Substitutions in a minibinder against a putative amino acid-binding ACT protein

The target was a putative amino acid-binding ACT protein from Nitrospinaceae.

Target sequence: MENWFMLSMVGKDRPGIVARLSASLCRAGCNLGESSMAALSDNFTIMMMVHWEGTQEELTGVVQPIGDNLGLTFNIHPVPGKLEHNRQPDIRVSIYAEDRKGIVEDVTTALADAGLNILHLDSNFDEEPGSPKPTFYLHIEGTLSKGIEPVEKALDALCEEKRMNIQLIPVSPGIK

Starting binder sequence: SPGSLDLSEERAFQIFERYRPKFKNPKHAEIALRLARESESFDELADAIEKETAGMPSYDRNLVSLAAIELLQEKLAQ

A model of the two together, with the target as the first chain:
Amino acid sequence: MENWFMLSMVGKDRPGIVARLSASLCRAGCNLGESSMAALSDNFTIMMMVHWEGTQEELTGVVQPIGDNLGLTFNIHPVPGKLEHNRQPDIRVSIYAEDRKGIVEDVTTALADAGLNILHLDSNFDEEPGSPKPTFYLHIEGTLSKGIEPVEKALDALCEEKRMNIQLIPVSPGIK
Amino acid sequence: SPGSLDLSEERAFQIFERYRPKFKNPKHAEIALRLARESESFDELADAIEKETAGMPSYDRNLVSLAAIELLQEKLAQ
């Protein structure tokens, strides 16, 4: 039997927001599991696994004033089954290409077909001084379902056919 | 201490090792561990984090917070 919930929160990023959020949840009787967070521009988001010895409605009542005090909106979802740790990536891929439409679609479609389950994806522009064209940077981390060889082949095809510069790094423990 | 780990130290080590590669600056991971070791309550830890990470970029401060809180939670479960 498990009383785990996924708490997702979004709001303005500000100093100490995670420490204050976490301390308030723990003080209210939550036991915190693994989390994942991101900030884009001045927005902050976090997904937290929370153990709570009550109903989802009771937990909502606990979280609402904490969110109000910190300026965060939230959602709560029950997590069926037993607690599982966040999956660690098997590989990292860094992709650099001349910016154009469809880069992310091309890359993610090829990698998904090759059996990569994407855990993390970051993208940005890298404007080089003196260069007339911006470079698109894409960093992907994920887990392998069909071994590394199909991913290597997909990346080779992207490099040759789509003129992308690609770096593949296996991640410990034990892929390579 | 060589050759001897109890179960709680092993769990704390596993937590720390999960966070350690996420830090771009390994000194920040050491701060998270130290603050968790020095703190006896979540309020004390939150105050310490805010003080000790004031000069860090937002992502790094938040990552220190997550790591330290999970480590303190494990420490207090002893």

Every structure and binding outcome described here was predicted by computation, and none was measured.

1. The first variant combined F42L and A46N, both in binder helix 3, and its predicted affinity was about the same as that of the starting design, which remained the reference. The smaller leucine lay against target A23 and C26, as the phenylalanine had. N46 kept the alanine's contact with target A19 and added a hydrogen bond to that residue's backbone. The binder also shifted, gaining contacts such as a hydrogen bond from its N62 to the backbone of target R14, while its I49 and S65 left target A19. These gains and losses may have cancelled.

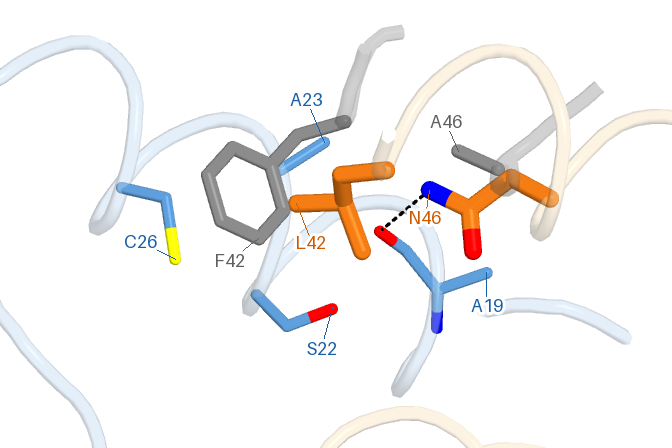
F42L and A46N beside target A19, S22, A23 and C26, with old side chains in gray, new ones in orange and target residues in blue. These views use one predicted model apiece and draw its polar contacts as dashes; some don't hold up in repeat predictions, and the text doesn't count them.

2. E70Q, in binder helix 4, was predicted to be neutral and was not kept. The glutamate had only grazed target G33, whereas the glutamine rested against target L32 and hydrogen-bonded to the backbone of G33. An amide can donate a hydrogen bond where a carboxylate cannot, but such bonds replace ones made with water, which may explain why the new contact added so little.

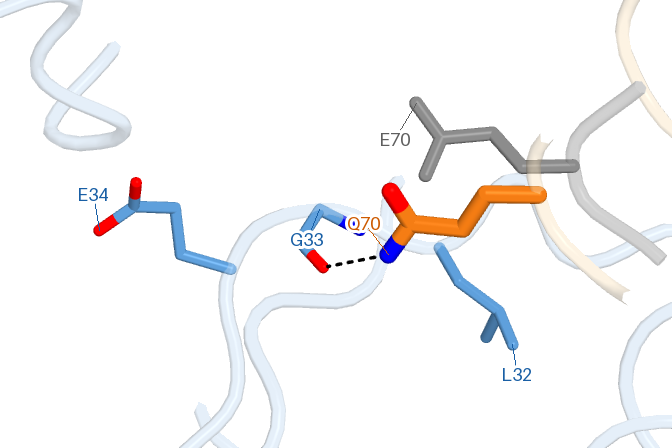
E70Q with target L32, G33 and E34.

3. With S58K and L66F, both in helix 4, predicted affinity decreased. In the reference, binder S58 had lightly touched target D13, and binder L66 had sat against target V18, S35 and M37. The variant could not be placed on the target with confidence, so its contacts were unknown. A rigid aromatic ring may have fitted the leucine's largely nonpolar site poorly, although the lysine could also have been responsible.

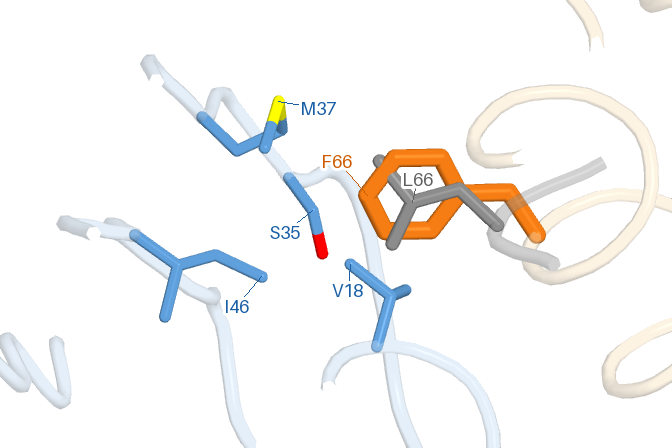
L66F with target V18, S35, M37 and I46.

4. The helix 4 pair S65V and Q73F was expected to give a weaker binder. Binder S65 had lain against target V18 and A19, while binder Q73 had contacted target N31 and L32 and hydrogen-bonded to the L32 backbone. No reliable binding mode emerged for the variant. A phenylalanine side chain cannot make that bond, and a branched valine needs more room than serine, so either substitution could have contributed.

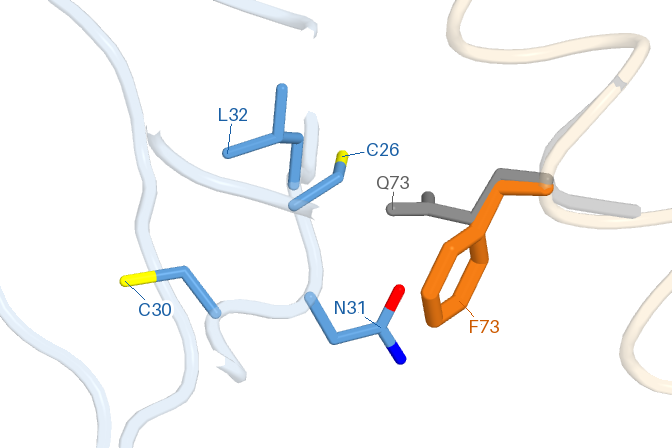
Q73F with target C26, C30, N31 and L32, the variant overlaid on the reference pose.

5. F42L in helix 3, this time with L63V in helix 4, lowered predicted affinity. Binder F42 had covered target A23 and C26, and binder L63 had only brushed target M37. The variant's placement was too uncertain to reveal new contacts. Since F42L had been tolerated in variant 1, suspicion fell on L63V, perhaps because valine favors helices less than leucine does, but neither substitution was tested alone.

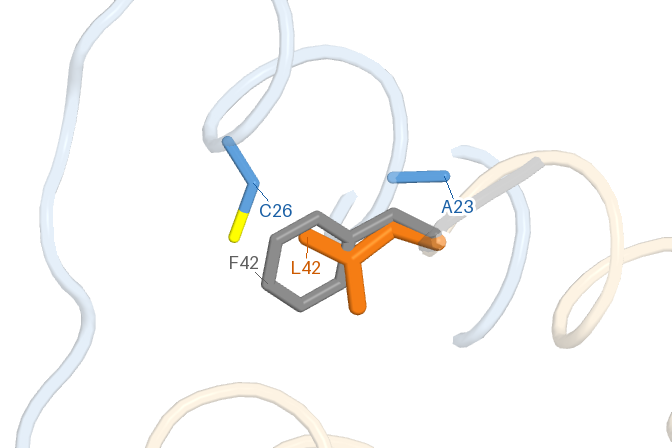
F42L with target A23 and C26, the variant overlaid on the reference pose.

6. R18K in helix 1 and F42Y in helix 3 left the modelled interaction about as strong as before, and the reference was unchanged. Binder R18 had formed a salt bridge with target E34, whereas the lysine found no lasting partner. The tyrosine retained the contacts with target A23 and C26 and also reached target R27. Together with a new salt bridge from binder R61 to target D13, this may have offset the lost charge pair.

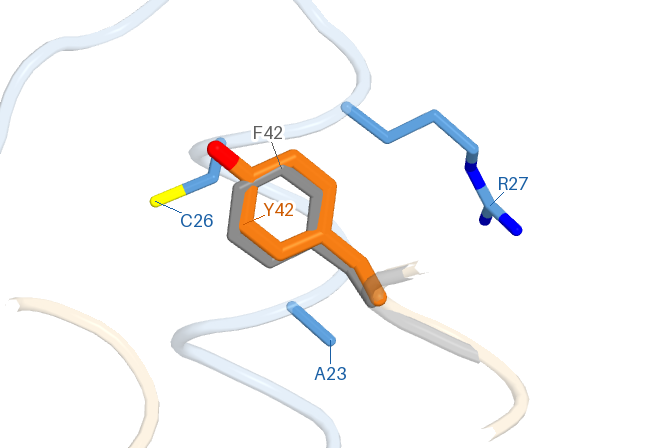
F42Y with target A23, C26 and R27, the old binder overlaid on the new pose.

7. Together, L63N and L66V in helix 4 were predicted to be deleterious. Binder L63 had made marginal contact with target M37, and binder L66 had rested on target V18, S35 and M37. The variant gave no trustworthy pose. Both a larger residue (variant 3) and a smaller one at position 66 had now accompanied lower predicted affinity, suggesting that leucine fitted this patch well, although each came with a second substitution.

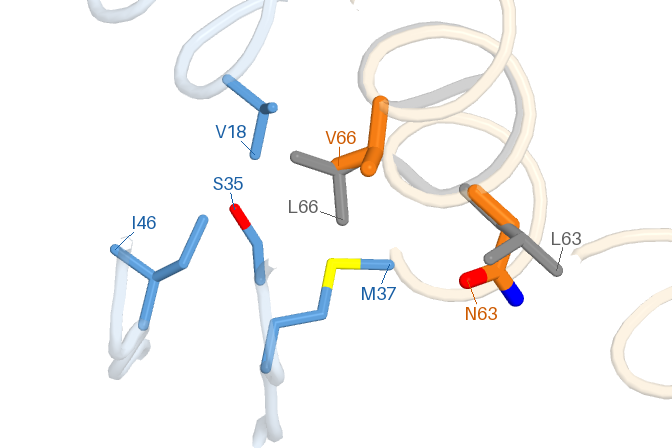
L66V and L63N with target V18, S35, M37 and I46, the variant overlaid on the reference pose.

8. With A46V alone, in helix 3, predicted affinity increased greatly, and this variant became the reference. Valine contacted target A19, just as alanine had, so the contacts did not explain the size of the gain. Its two extra methyl groups may have filled the space against the small target alanine more completely. The polar asparagine in variant 1, paired with F42L, had brought no such gain, consistent with a preference for modest nonpolar bulk.

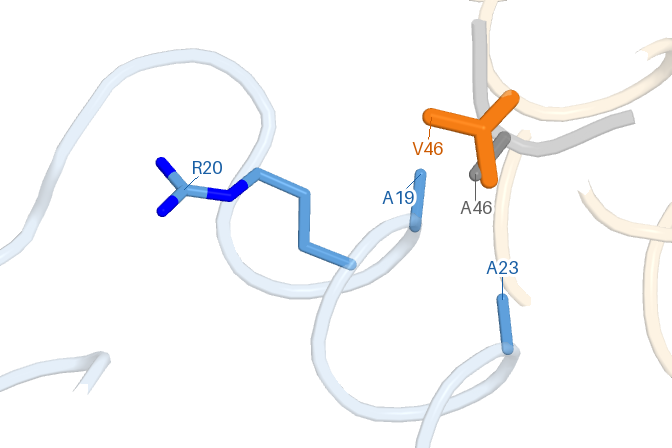
A46V with target A19, R20 and A23.

9. R18K on its own made the modelled interaction weaker. The arginine's salt bridge to target E34 disappeared, and the lysine only skimmed target G33, E34 and N86. The binder shifted, and its Q73 gave up packing against target L32 for contact with target C26 and a hydrogen bond to the backbone of target C30. Lysine preserved the charge, but its shorter reach and smaller charged group probably suited E34 less well.

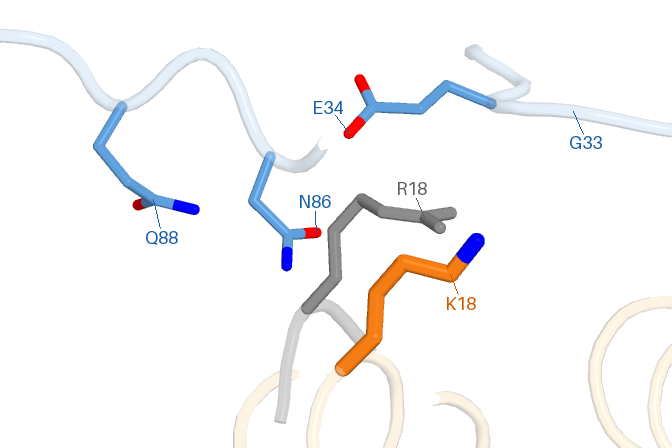
R18K with target G33, E34, N86 and Q88.

10. When Q73F was made alone, predicted affinity was far lower. The glutamine had touched target N31 and L32 and bonded to the L32 backbone, and with phenylalanine in its place the binder had no dependable position on the target. This isolated one of the substitutions in variant 4. The likely lesson was that this stretch of target backbone needed a polar partner and accommodated an aromatic ring poorly.

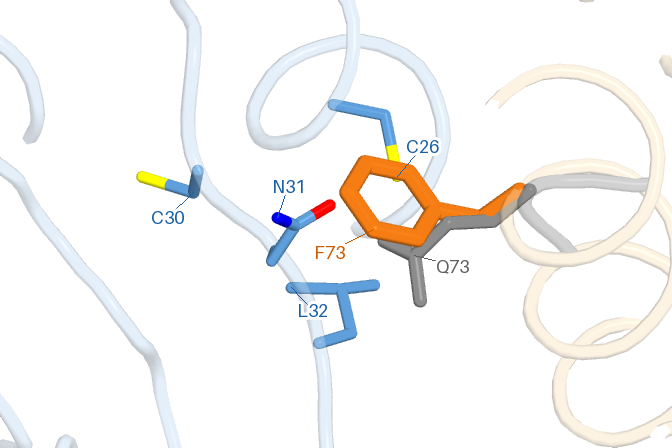
Q73F with target C26, C30, N31 and L32, the variant overlaid on the reference pose.

11. R18K was then paired with E50D in helix 3, and predicted affinity was higher. Both joined A46V in the reference. Binder E50 had scarcely met target R20, but the shorter aspartate formed a salt bridge with it, and binder V46 now lay against R20 too. K18 again lost the bridge to target E34, making only glancing contacts with target G33, E34 and R92. Elsewhere, binder K22 gained a backbone hydrogen bond to target Y137, and binder L66 left target S35. Because R18K alone had been predicted to weaken the same reference, the gain was best attributed to E50D, which presumably placed its carboxylate better.

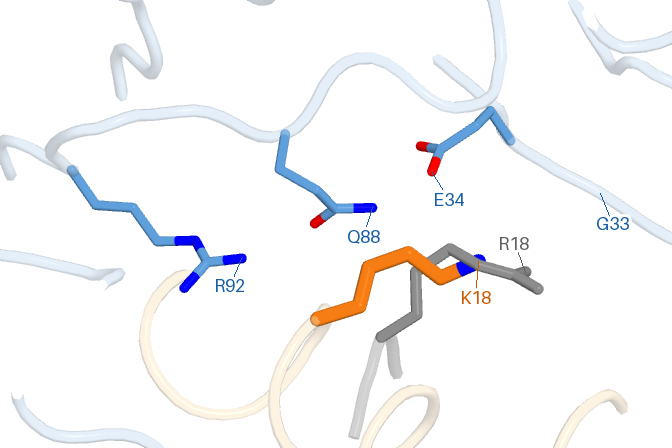
R18K with target G33, E34, Q88 and R92.

12. Y19L in helix 1 and K24P in a binder loop made the modelled interaction much weaker. Binder K24 had lain against target Y96 and formed a salt bridge with target D126, while binder Y19 had just grazed target S35. Neither replacement held a stable contact. The binder moved, its P21 leaving target R92 and its K22 leaving target Y137 and H139. Proline removed a charge and may have reshaped the loop, though an effect of losing the tyrosine could not be excluded.

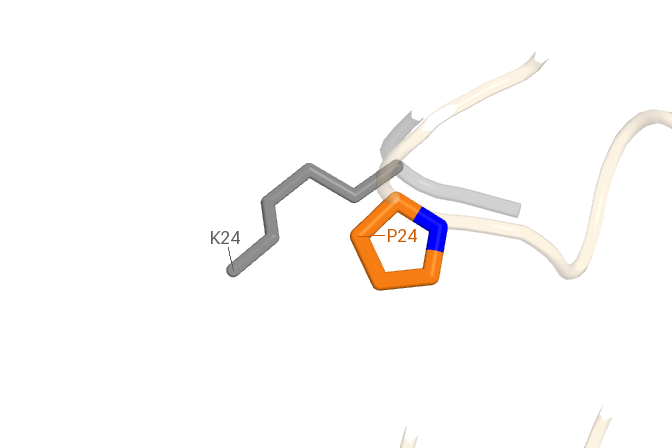
K24P, with the old binder overlaid on the new pose and no target residue near enough to be drawn.

13. The variant carrying K22S in helix 1 and K24I in the loop was expected to be a much weaker binder. Binder K22 had contacted target H139 and made a backbone hydrogen bond to target Y137, whereas serine only brushed target R92. I24 kept neither of the lysine's contacts with target Y96 and D126. Two large predicted losses now shared the removal of K24, which suggested that its salt bridge mattered, although neither variant isolated it.

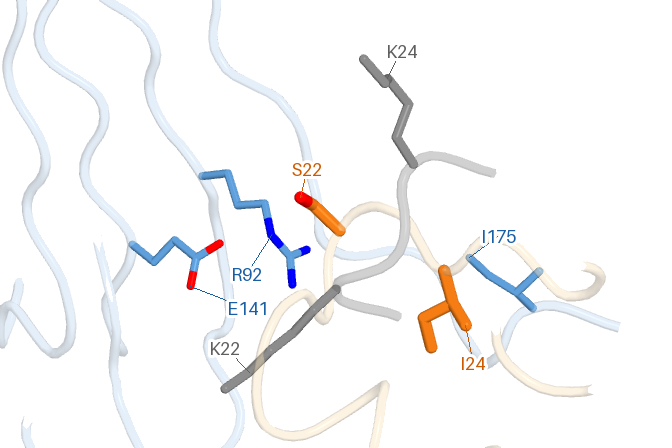
K22S and K24I with target R92, E141 and I175, the old binder overlaid on the new pose.

14. I69P and E70Q, both in helix 4, were predicted to be beneficial and were carried into the reference. Proline kept the isoleucine's contacts with target S22 and A23 and added C26. Q70 settled against target L32, which the glutamate had hardly reached. New hydrogen bonds joined the backbone of binder S65 to target S22, and binder Q73 to the backbone of target C26. Binder K22 exchanged its bond to target Y137 for a salt bridge with target E34, and binder V46 left target A19. Proline usually disrupts helices, but here its compact ring or a local bend may have allowed a closer fit. The neutral result for E70Q in variant 2 pointed toward I69P, although that test used an earlier reference.

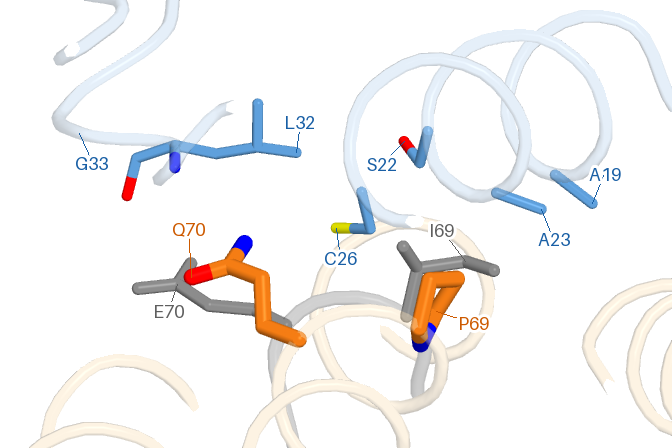
I69P and E70Q with target A19, S22, A23, C26, L32 and G33.

15. After K22H in helix 1 and D50S in helix 3, predicted affinity decreased. The salt bridges from binder K22 to target E34 and from binder D50 to target R20 both vanished, and neither new residue engaged the target consistently. The pose shifted, and binder K18 lost a hydrogen bond to the backbone of target G33. Serine is uncharged and histidine mostly so at neutral pH, making the lost charge pairs a plausible cause, though their shares could not be separated.

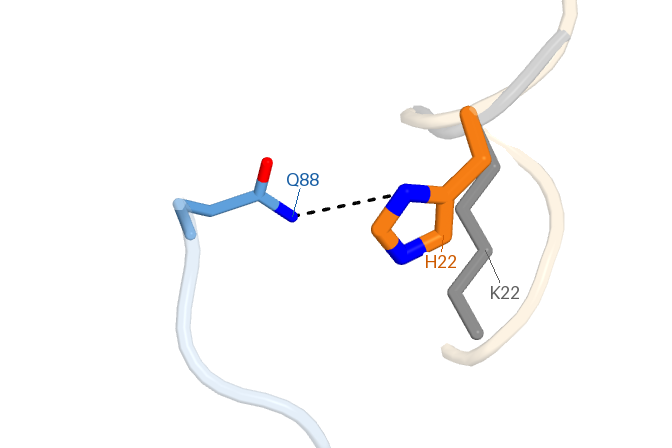
K22H with target Q88, the old binder overlaid on the new pose.

16. V46W in helix 3 and P69F in helix 4 sharply lowered predicted affinity. Tryptophan spread over target A19, R20 and A23, where valine had touched R20, and phenylalanine met target A19, S22 and A23 but lost the proline's contact with C26. The binder shifted and made some new contacts, but its K18, K22 and I49 lost their respective interactions with target G33, E34 and A19. The large rings probably pushed the binder out of register with this closely fitted target helix.

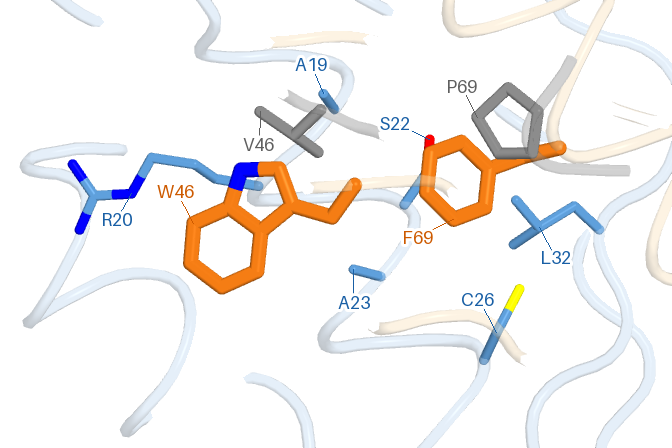
P69F and V46W with target A19, R20, S22, A23, C26 and L32.

The best design overall was variant 14, carrying R18K, A46V, E50D, I69P and E70Q. Its predicted affinity was far higher than that of the starting design, and its interface was modelled with confidence.

Final binder sequence: SPGSLDLSEERAFQIFEKYRPKFKNPKHAEIALRLARESESFDELVDAIDKETAGMPSYDRNLVSLAAPQLLQEKLAQ

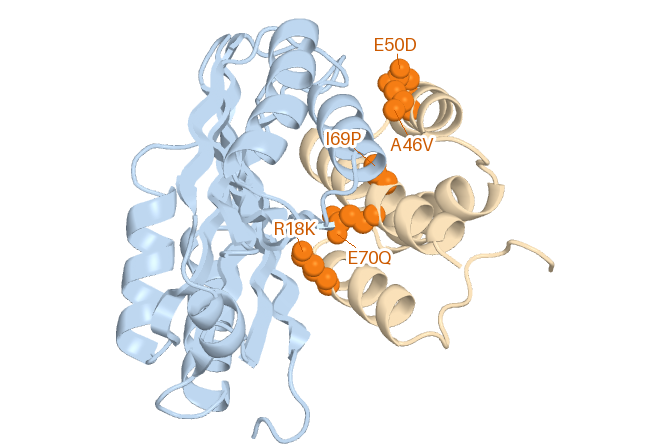
The final complex, with the target in pale blue, the binder in pale orange and the side chains that differ from the starting design as orange spheres.

The predictions favored compact, nonpolar side chains against the target helix running from V18 to R27. Valine at binder position 46 had the clearest support, and proline at 69 was favored in combination with glutamine at 70. Around them, binder F42 covered target A23, C26 and R27, binder I49 met target A19, and binder L66 lay against target V18 and M37. Position 42 appeared more tolerant, accepting leucine or tyrosine in some pairings.

Around this core, the predictions favored well-placed polar groups on the binder: aspartates at 43 and 50 for target R27 and R20, a basic residue such as K22 for target E34, and glutamine at 73 for the target backbone at C26 and C30. Binder K24 also seemed worth retaining, although it was not among the final contacts, whereas K18 was carried along without evidence of a benefit of its own. The predictions argued against phenylalanine at 73 and, on the evidence of paired substitutions, against large aromatic rings at 46 and 69, replacing L66, or removing the charges at 22, 24 and 50.